Substitutions in an antibody against the nucleotidase SurE

The target is the 5'/3'-nucleotidase SurE from Gammaproteobacteria, shown here as a sequence that may be one domain of the protein.

Target: MRILLTNDDGYHAPGLKVLEAIAATISDDVWIVAPADEQSGAGHSLTLSRPIRVRNHGDKRYAVAGTPTDAVMMALAKIMKGTPPDLILSGVNRGANLA

Starting antibody Fv, the first parent sequence: VH: QVQLVQSGAEVKKPGSSVKVSCKASGGSISNYPISWVRQAPGQGLEWMGWIAALYDYANYAQKFQGRVIITADESSNTAYMELNSLKSEDTAVYYCAKDKSDIRYSSSATTLDGFDIWGQGTMVTVSS VL: DIVLTQTPLSLPVSLGDQASISCRSSQSILQLLANSNVHWYLQKPGQSPKLLIYKISNRFSGVPDRFSGSGSGTDFTLKISRVEAEDLGVYFCSQSLSLLPITFGAGTKLELK

Predicted complex (target, then binder):
């Protein structure tokens, strides 16, 4: 099962490591594509008319310059093209562990 | 309020193709995921795929992969579903449906809130 | 694909009865880990489906409060406290789980005895 991990808080946010540990319990094919920083909270952004920068950190880990939606869509349309994820987990999915 | 109006009924021969249109009014199709769902006579609902027009991204159910093409034209505010290599079992009413979620906001691509607006349906009949 | 099993497939009622429709999902682990949501639709004869309940328990705008949704894990329920004539038709549950195929239950026909 191929899992894509993302969040709203950015690639370096500590919560992403927690999400990664949870995903590792059910899959060994885990990808991380998240916003490069936390400035994505400025509202929605349409970035289709300009290049979206992607930093490849290796080991299926990417930081995307843009909004959280830009990161997910860049992952689906470009980074993981031809190898789509079966499941996407976001850092805002904490309710599943607290139930 | 968003409304979705579909093209009229079609009668097709096996092996041909059909392209159904879904024109939005009261809002932009770029703001919402648009899905296509079909219903064979007397049967349930079957999801075919969706498009996020803002990102020019479409995804298809495995059953239809290779036969279905979902597109959008933002200038006419219209989504399209094309189904190729038609068979008699493709006889159905084809619906377009808008997801309640708005993809312009963060996390909208991972949040699917249900289909709040449906087109009126397009009957496609495939017969020899 | 996630399979949704609806029971019953046919539910005969009298007006004013309570009605309860069950939807069971084939995938419990994914429900715990993802943004999985169960939704309910009503389709009346000759009409498009209409959204009733989204995300398990939220009534969509304009839906009467006699409709309620509940559930957790793999088991979800739609209840109608007092059936009215306008409530007759076919009820579908559906699920959405990230980018997995959206799936529907087979439907439950609510009809007069």
């Amino acid at each position: 099962m191929r899992i894509l991990l993302t969040n709203d808080d950015g690639y370096h946010a500590p919560g992403l490591k927690v999400l990664e540990a949870i995903a590792a319990t059910i899959s060994d094919d885990v990808w991380i594509v998240a916003p490069a920083d936390e400035q994505s909270g400025a509202g929605h952004s349409l970035t289709l008319s300009r290049p979206i920068r992607v930093r490849n950190h290796g080991d299926k880990r990417y930081a995307v310059a843009g909004t959280p939606t830009d990161a997910v869509m860049m992952a689906l349309a470009k980074i993981m093209k031809g190898t789509p994820p079966d499941l996407i987990l976001s850092g805002v999915n904490r309710g599943a562990n607290l139930a | 309020q968003v409304q979705l109006v579909q093209s009229g009924a079609e009668v097709k021969k096996p092996g041909s193709s059909v392209k159904v249109s879904c024109k939005a009014s009261g809002g932009s199709i770029s703001n919402y995921p648009i899905s296509w769902v079909r219903q064979a006579p007397g049967q349930g609902l079957e999801w075919m795929g969706w498009i996020a027009a803002l990102y020019d991204y479409a995804n298809y159910a495995q059953k239809f992969q290779g036969r279905v093409i979902i597109t959008a034209d933002e200038s006419s505010n219209t989504a399209y579903m094309e189904l190729n290599s038609l068979k008699s079992e493709d006889t159905a009413v084809y619906y377009c449906a808008k997801d309640k979620s708005d993809i312009r906001y963060s996390s909208s691509a991972t949040t699917l809130d249900g289909f709040d607006i449906w087109g009126q349906g397009t009957m496609v009949t495939v017969s020899s | 694909d996630i399979v949704l099993t609806q029971t019953p497939l046919s539910l005969p009622v009298s007006l004013g009865d309570q009605a309860s429709i069950s939807c069971r999902s084939s995938q419990s682990i994914l429900q715990l880990l993802a943004n999985s949501n169960v939704h309910w639709y009503l389709q009346k004869p000759g009409q498009s489906p209409k959204l009733l309940i989204y995300k398990i328990s939220n009534r969509f705008s304009g839906v009467p409060d006699r409709f309620s949704g509940s559930g957790s894990g793999t088991d979800f329920t739609l209840k109608i406290s007092r059936v009215e004539a306008e409530d007759l038709g076919v009820y579908f549950c559906s699920q959405s789980l990230s980018l997995l195929p959206i799936t529907f239950g087979a439907g439950t026909k609510l009809e007069l005895k």

The structures and binding effects described here were all computed by models; none of them was measured in an experiment. Residues are numbered sequentially along each chain.

The first mutant carried A34L in CDR-L1 of the light chain. Its predicted effect was neutral, so the parent sequence stayed as it was. Light Ala34 had no steady contact with the target, while Leu34 packed against target Leu89, and the backbone of heavy Ser106 gained a hydrogen bond to target Thr69. The new side chain suits a greasy strand residue, but one more hydrophobic contact here was apparently not worth much.

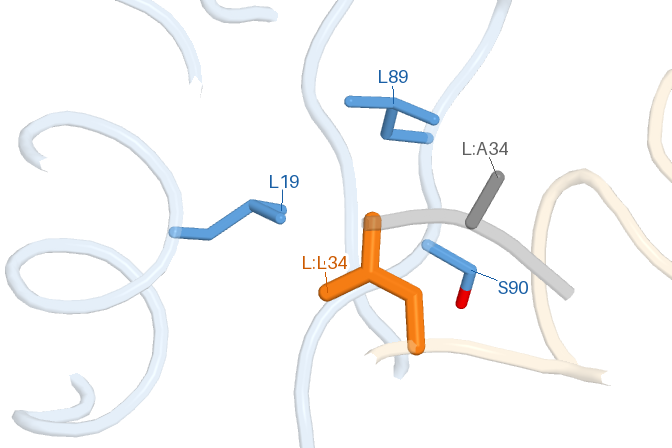
Light A34L, with the old side chain in gray, the new one in orange and target residues Leu19, Leu89 and Ser90 in blue. Each close-up shows one of several predicted models, with close polar atoms joined by dashes; the text counts only contacts that most of the models share.

The next mutant had P33Y in CDR-H1 of the heavy chain. The substitution is predicted to strengthen binding by a large margin, and it was carried into the parent sequence. Heavy Pro33 had made no steady contact; Tyr33 packed on target Met73, a helix residue. The pose shifted too, bringing heavy Ala109 onto Pro68 and heavy Thr110 onto Ser90, while heavy Tyr57 let go of Met73. A likely reason for the gain is that a large aromatic ring covers the methionine far better than a small proline that missed it.

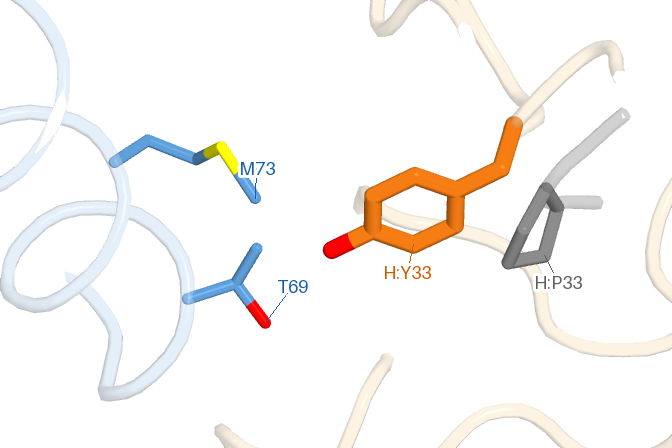
Heavy P33Y beside target residues Thr69 and Met73.

L100V, in CDR-L3 of the light chain, came next. It is predicted to weaken binding, and the parent sequence kept its leucine. Light Leu100 had packed on target Asp86, Leu87 and Ile88, where a loop runs into a strand. Val100 held none of these steadily, the pose shifted, and the neighboring light Ser98 lost its packing on Ile88. Valine is shorter than leucine, which probably left it unable to fill the same space.

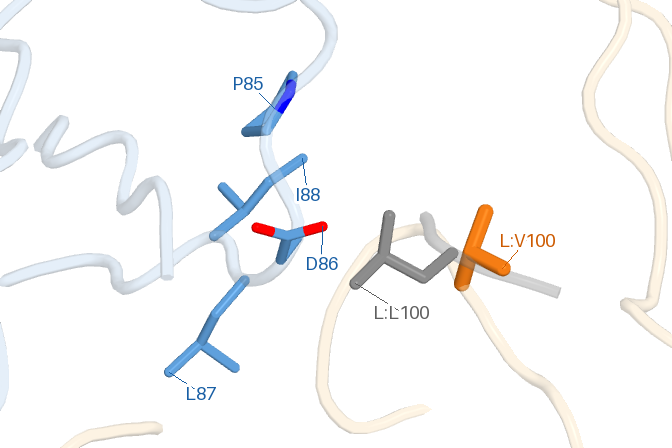
Light L100V near target residues Pro85, Asp86, Leu87 and Ile88.

A triple mutant combined heavy Y33F, heavy L54F and light N35T. Its predicted effect was neutral, and none of the three was kept. Phe33 still packed on Met73, which hints that the ring matters more than the tyrosine hydroxyl, although the other two substitutions could be masking a small loss. In CDR-H2, Phe54 packed on target Leu48, which Leu54 had only grazed. In CDR-L1, Thr35 gave up a marginal contact with Ser90. Elsewhere, heavy Tyr57 regained Met73 and light Leu99 reached Val72.

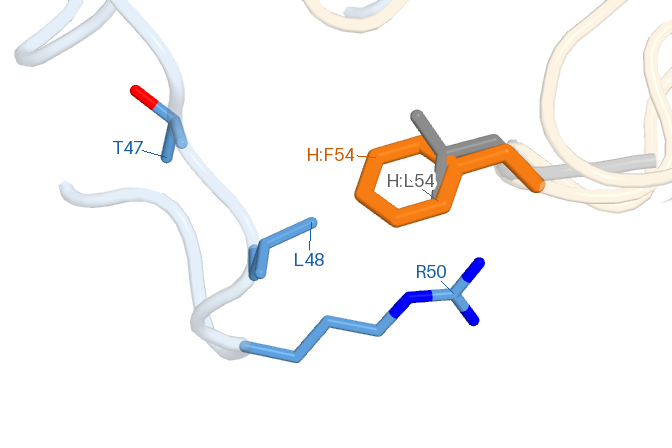
Heavy L54F from the triple mutant, with target residues Thr47, Leu48 and Arg50.

Y55D changed the middle of CDR-H2 in the heavy chain. The predicted effect was strongly negative, and the parent sequence was unchanged. Heavy Tyr55 had packed on target Thr69, Asp70 and Met73 and formed a hydrogen bond to Asp70. With Asp55 the model could not settle on a binding pose it trusted, so there are no new contacts to read. Aspartate removes the aromatic ring and sets a negative charge near the target's own Asp70, where repulsion is a reasonable suspect.

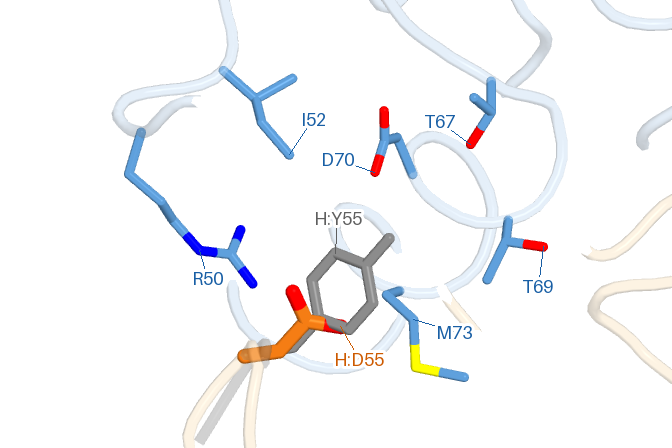
Heavy Y55D, laid onto the earlier pose, near target residues Arg50, Ile52, Thr67, Thr69, Asp70 and Met73.

Another mutant joined heavy L54F with light L32K and light P101S. Together they are predicted to strengthen binding, a plain gain, and all three entered the parent sequence alongside P33Y. The contacts do not explain why. Heavy Phe54 had no steady contact in this pose, and light positions 32 (CDR-L1) and 101 (CDR-L3) touched nothing steadily before or after. The credit belongs to the set, since no mutant separates its members.

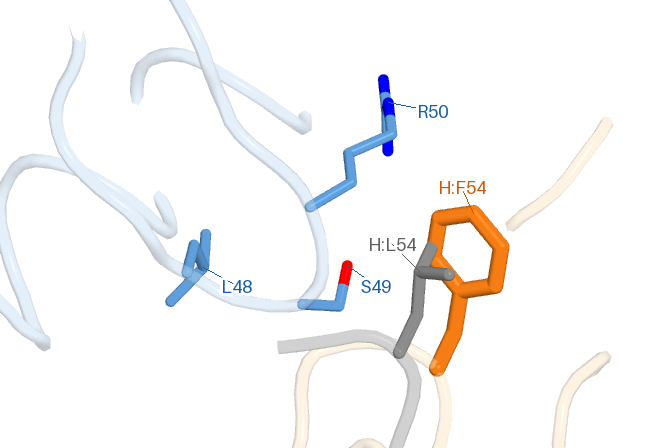
Heavy L54F from this mutant, with target residues Leu48, Ser49 and Arg50.

Heavy I103L, light S96D and light S98N were then combined. The mutant was predicted to bind about as well as the parent sequence, which did not change. Heavy Leu103, in CDR-H3, grazed Thr69 just as isoleucine had, and light position 96 stayed clear of the target. In CDR-L3, the side chain of Ser98 had made a hydrogen bond to the backbone of target Ile88; Asn98 kept that bond and also packed on Ile88. Meanwhile light Leu30 moved from Leu87 to Ile26, and heavy Ala109 lost Thr69.

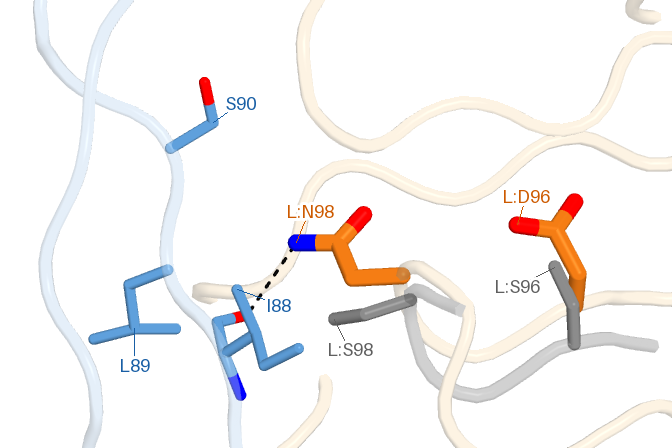
Light S98N and S96D near target residues Ile88, Leu89 and Ser90.

Light S98N appeared again with two CDR-H3 substitutions, heavy T110I and heavy L112F. The predicted effect was neutral, and the parent sequence stood. Heavy Thr110 had packed on Ile88, and Ile110 spread its contact to Leu89 and Ser90. Heavy position 112 had no steady contact with either residue. Asn98 again held the Ile88 backbone and packed on that residue, but light Leu97 lost its contact with Leu87.

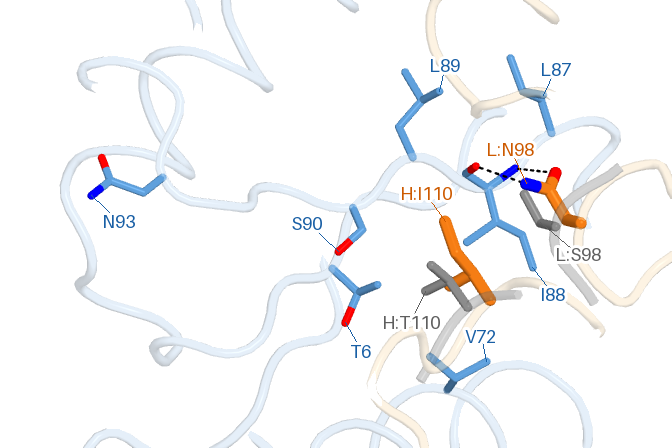
Heavy T110I and light S98N, with target residues Thr6, Val72, Leu87, Ile88, Leu89, Ser90 and Asn93.

The next mutant held heavy F54Y, heavy Y55V and light L99I. No real change in binding was predicted, and the parent sequence remained. Heavy Val55 kept contact with Met73 but lost Thr69, Asp70 and the hydrogen bond. Next to it, Tyr54 packed on Met73 and made its own hydrogen bond to Asp70, so it may have stood in for the missing tyrosine. In CDR-L3, Ile99 packed on Ile88, where Leu99 had only brushed Val72 and Met73.

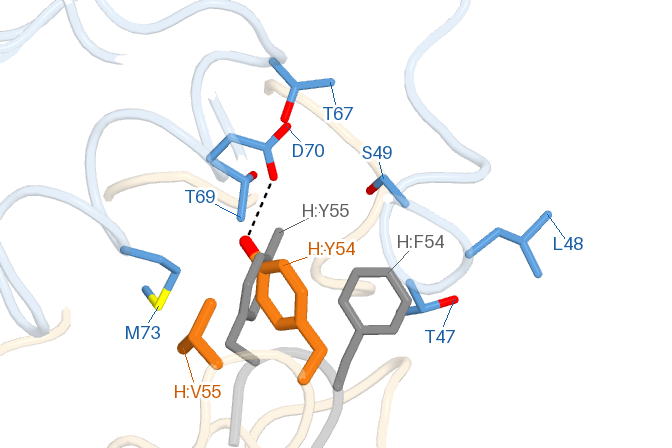
Heavy F54Y and Y55V near target residues Thr47, Leu48, Ser49, Thr67, Thr69, Asp70 and Met73.

Heavy T110I was also made alone. Its predicted effect was neutral, leaving the parent sequence in place. As in the combination, Ile110 packed on Leu89 and Ser90 as well as Ile88. The wider hydrophobic contact looks favorable on paper, yet the prediction gave it no clear value.

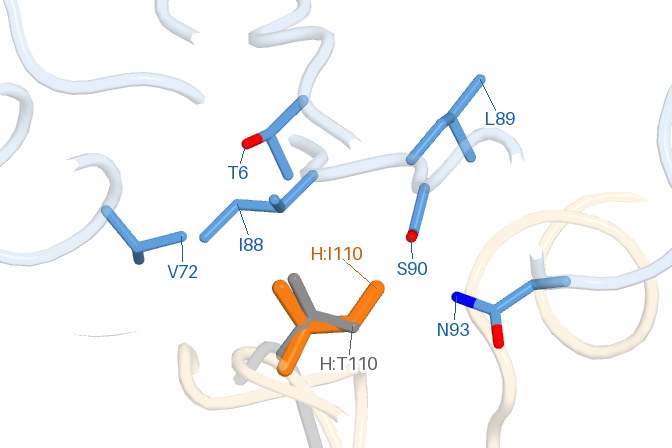
Heavy T110I on its own, with target residues Thr6, Val72, Ile88, Leu89, Ser90 and Asn93.

Light S98N was tested singly as well. Binding was predicted to stay about the same, and serine remained in the parent sequence. Asn98 preserved the hydrogen bond to the Ile88 backbone and added packing on Ile88, while light Leu33 gained Leu87. Both side chains are polar and can make that bond, which may be why they came out even.

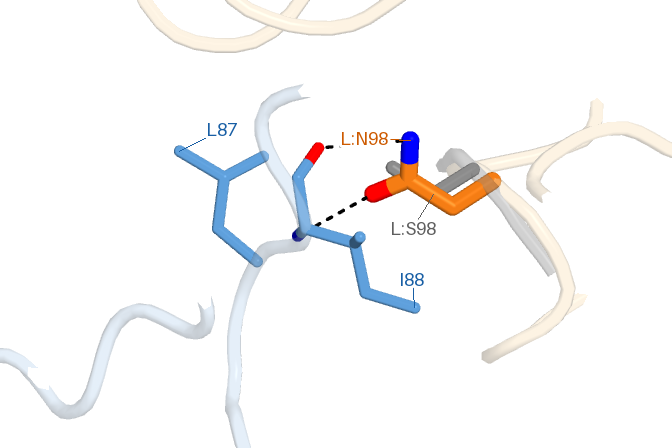
Light S98N on its own, beside target residues Leu87 and Ile88.

N35L replaced a polar residue in CDR-L1 of the light chain. It is predicted to weaken binding, and the parent sequence kept Asn35. That asparagine had packed on target Asn93, a contact the leucine did not hold. Light Leu30 and Leu97 also came away from Leu87, while light Ile29 picked up Ile26. A nonpolar side chain is probably a poor partner for the polar Asn93.

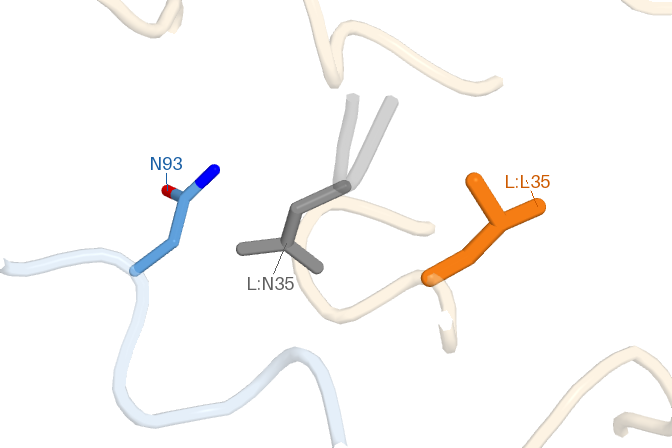
Light N35L near target residue Asn93.

Heavy S108P, light L33F and light L99M came as a group. The predicted effect was neutral, and none was carried forward. Light Leu33 had packed on Leu89; Phe33 reached Ile26 and Leu87 too. Heavy Pro108 only skimmed Thr69, Ala109 beside it lost that same threonine, and light Met99 made no more than marginal contacts. The larger ring's gains may have been offset elsewhere, but the group cannot show this.

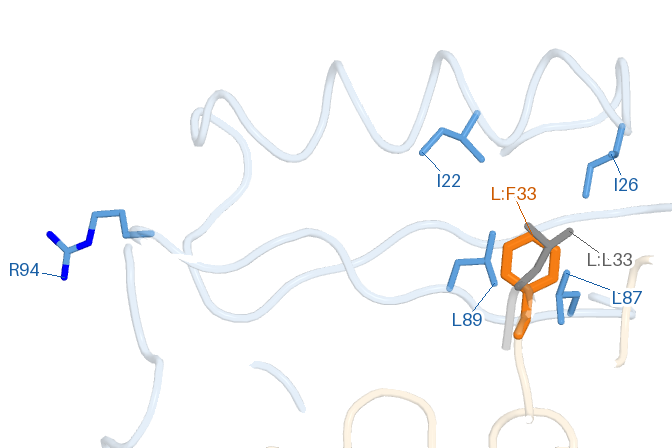
Light L33F from the group, with target residues Ile22, Ile26, Leu87, Leu89 and Arg94.

Heavy S108D, heavy A109S and light K32I formed another triple mutant. It was predicted to match the parent sequence, which was retained. Asp108 formed a salt bridge with target Arg94, an apt pairing of opposite charges where serine had made no steady contact. Ser109 kept alanine's packing on Pro68 and Thr69, and light position 32 still touched nothing steadily. The new salt bridge brought no visible net benefit.

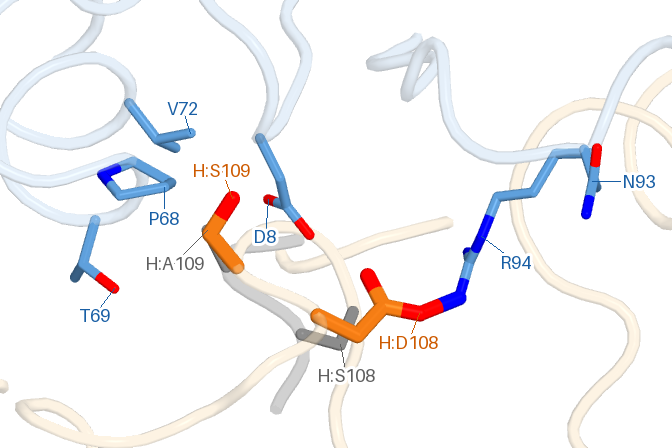
Heavy A109S and S108D near target residues Asp8, Pro68, Thr69, Val72, Asn93 and Arg94.

L97F altered CDR-L3 of the light chain. The predicted effect was neutral, and Leu97 stayed. Both leucine and phenylalanine packed on target Leu87, and heavy Phe54 gained Leu46 in the mutant. Either hydrophobic side chain seems to serve at this spot.

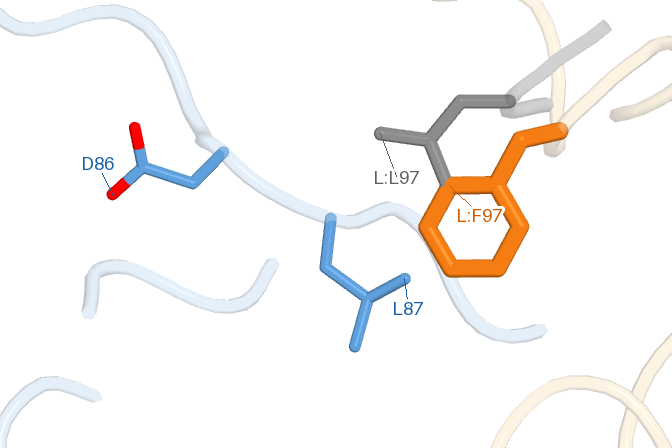
Light L97F beside target residues Asp86 and Leu87.

The best design overall is therefore the parent sequence carrying heavy P33Y and L54F with light L32K and P101S. It is predicted to bind far better than the starting antibody, though its modelled interface is only moderately confident.

Best design: VH: QVQLVQSGAEVKKPGSSVKVSCKASGGSISNYYISWVRQAPGQGLEWMGWIAAFYDYANYAQKFQGRVIITADESSNTAYMELNSLKSEDTAVYYCAKDKSDIRYSSSATTLDGFDIWGQGTMVTVSS VL: DIVLTQTPLSLPVSLGDQASISCRSSQSILQKLANSNVHWYLQKPGQSPKLLIYKISNRFSGVPDRFSGSGSGTDFTLKISRVEAEDLGVYFCSQSLSLLSITFGAGTKLELK

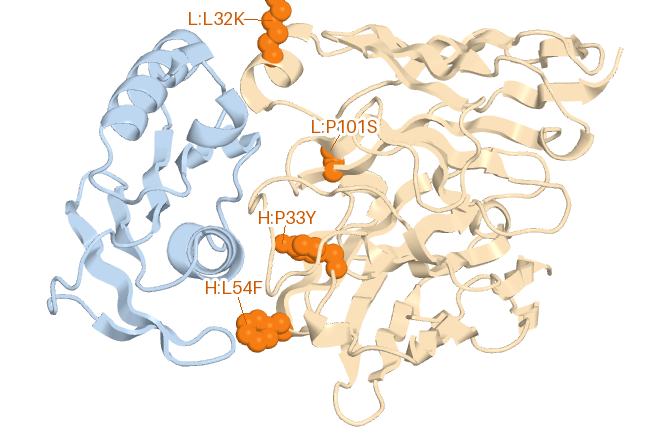
The whole complex, with the target in pale blue, the binder in pale orange and the side chains that differ from the start as orange spheres.

What the predictions favor against this target is a heavy chain that covers the helix around Met73 with aromatic side chains. Tyr33 gave the clearest gain, and Phe33 was tolerated in a group. Tyr55 packs on the same helix and bonds to Asp70; aspartate there was strongly unfavorable, while valine passed only with Tyr54 beside it. Negative charge close to Asp70 is best avoided.

The light chain needs hydrophobic side chains along Leu87, Ile88 and Leu89. Leucine at 100 should not be trimmed to valine, whereas position 97 accepts leucine or phenylalanine. Position 98 wants a small polar side chain that can bond to the Ile88 backbone, and serine and asparagine look equivalent. Position 35, near Asn93, favors asparagine over leucine; threonine was tolerated in a group. The gain from heavy L54F with light L32K and P101S is best treated as belonging to the set. Finally, added contacts, even a salt bridge to Arg94, did not reliably improve predicted binding, so a fuller interface is not by itself a better one.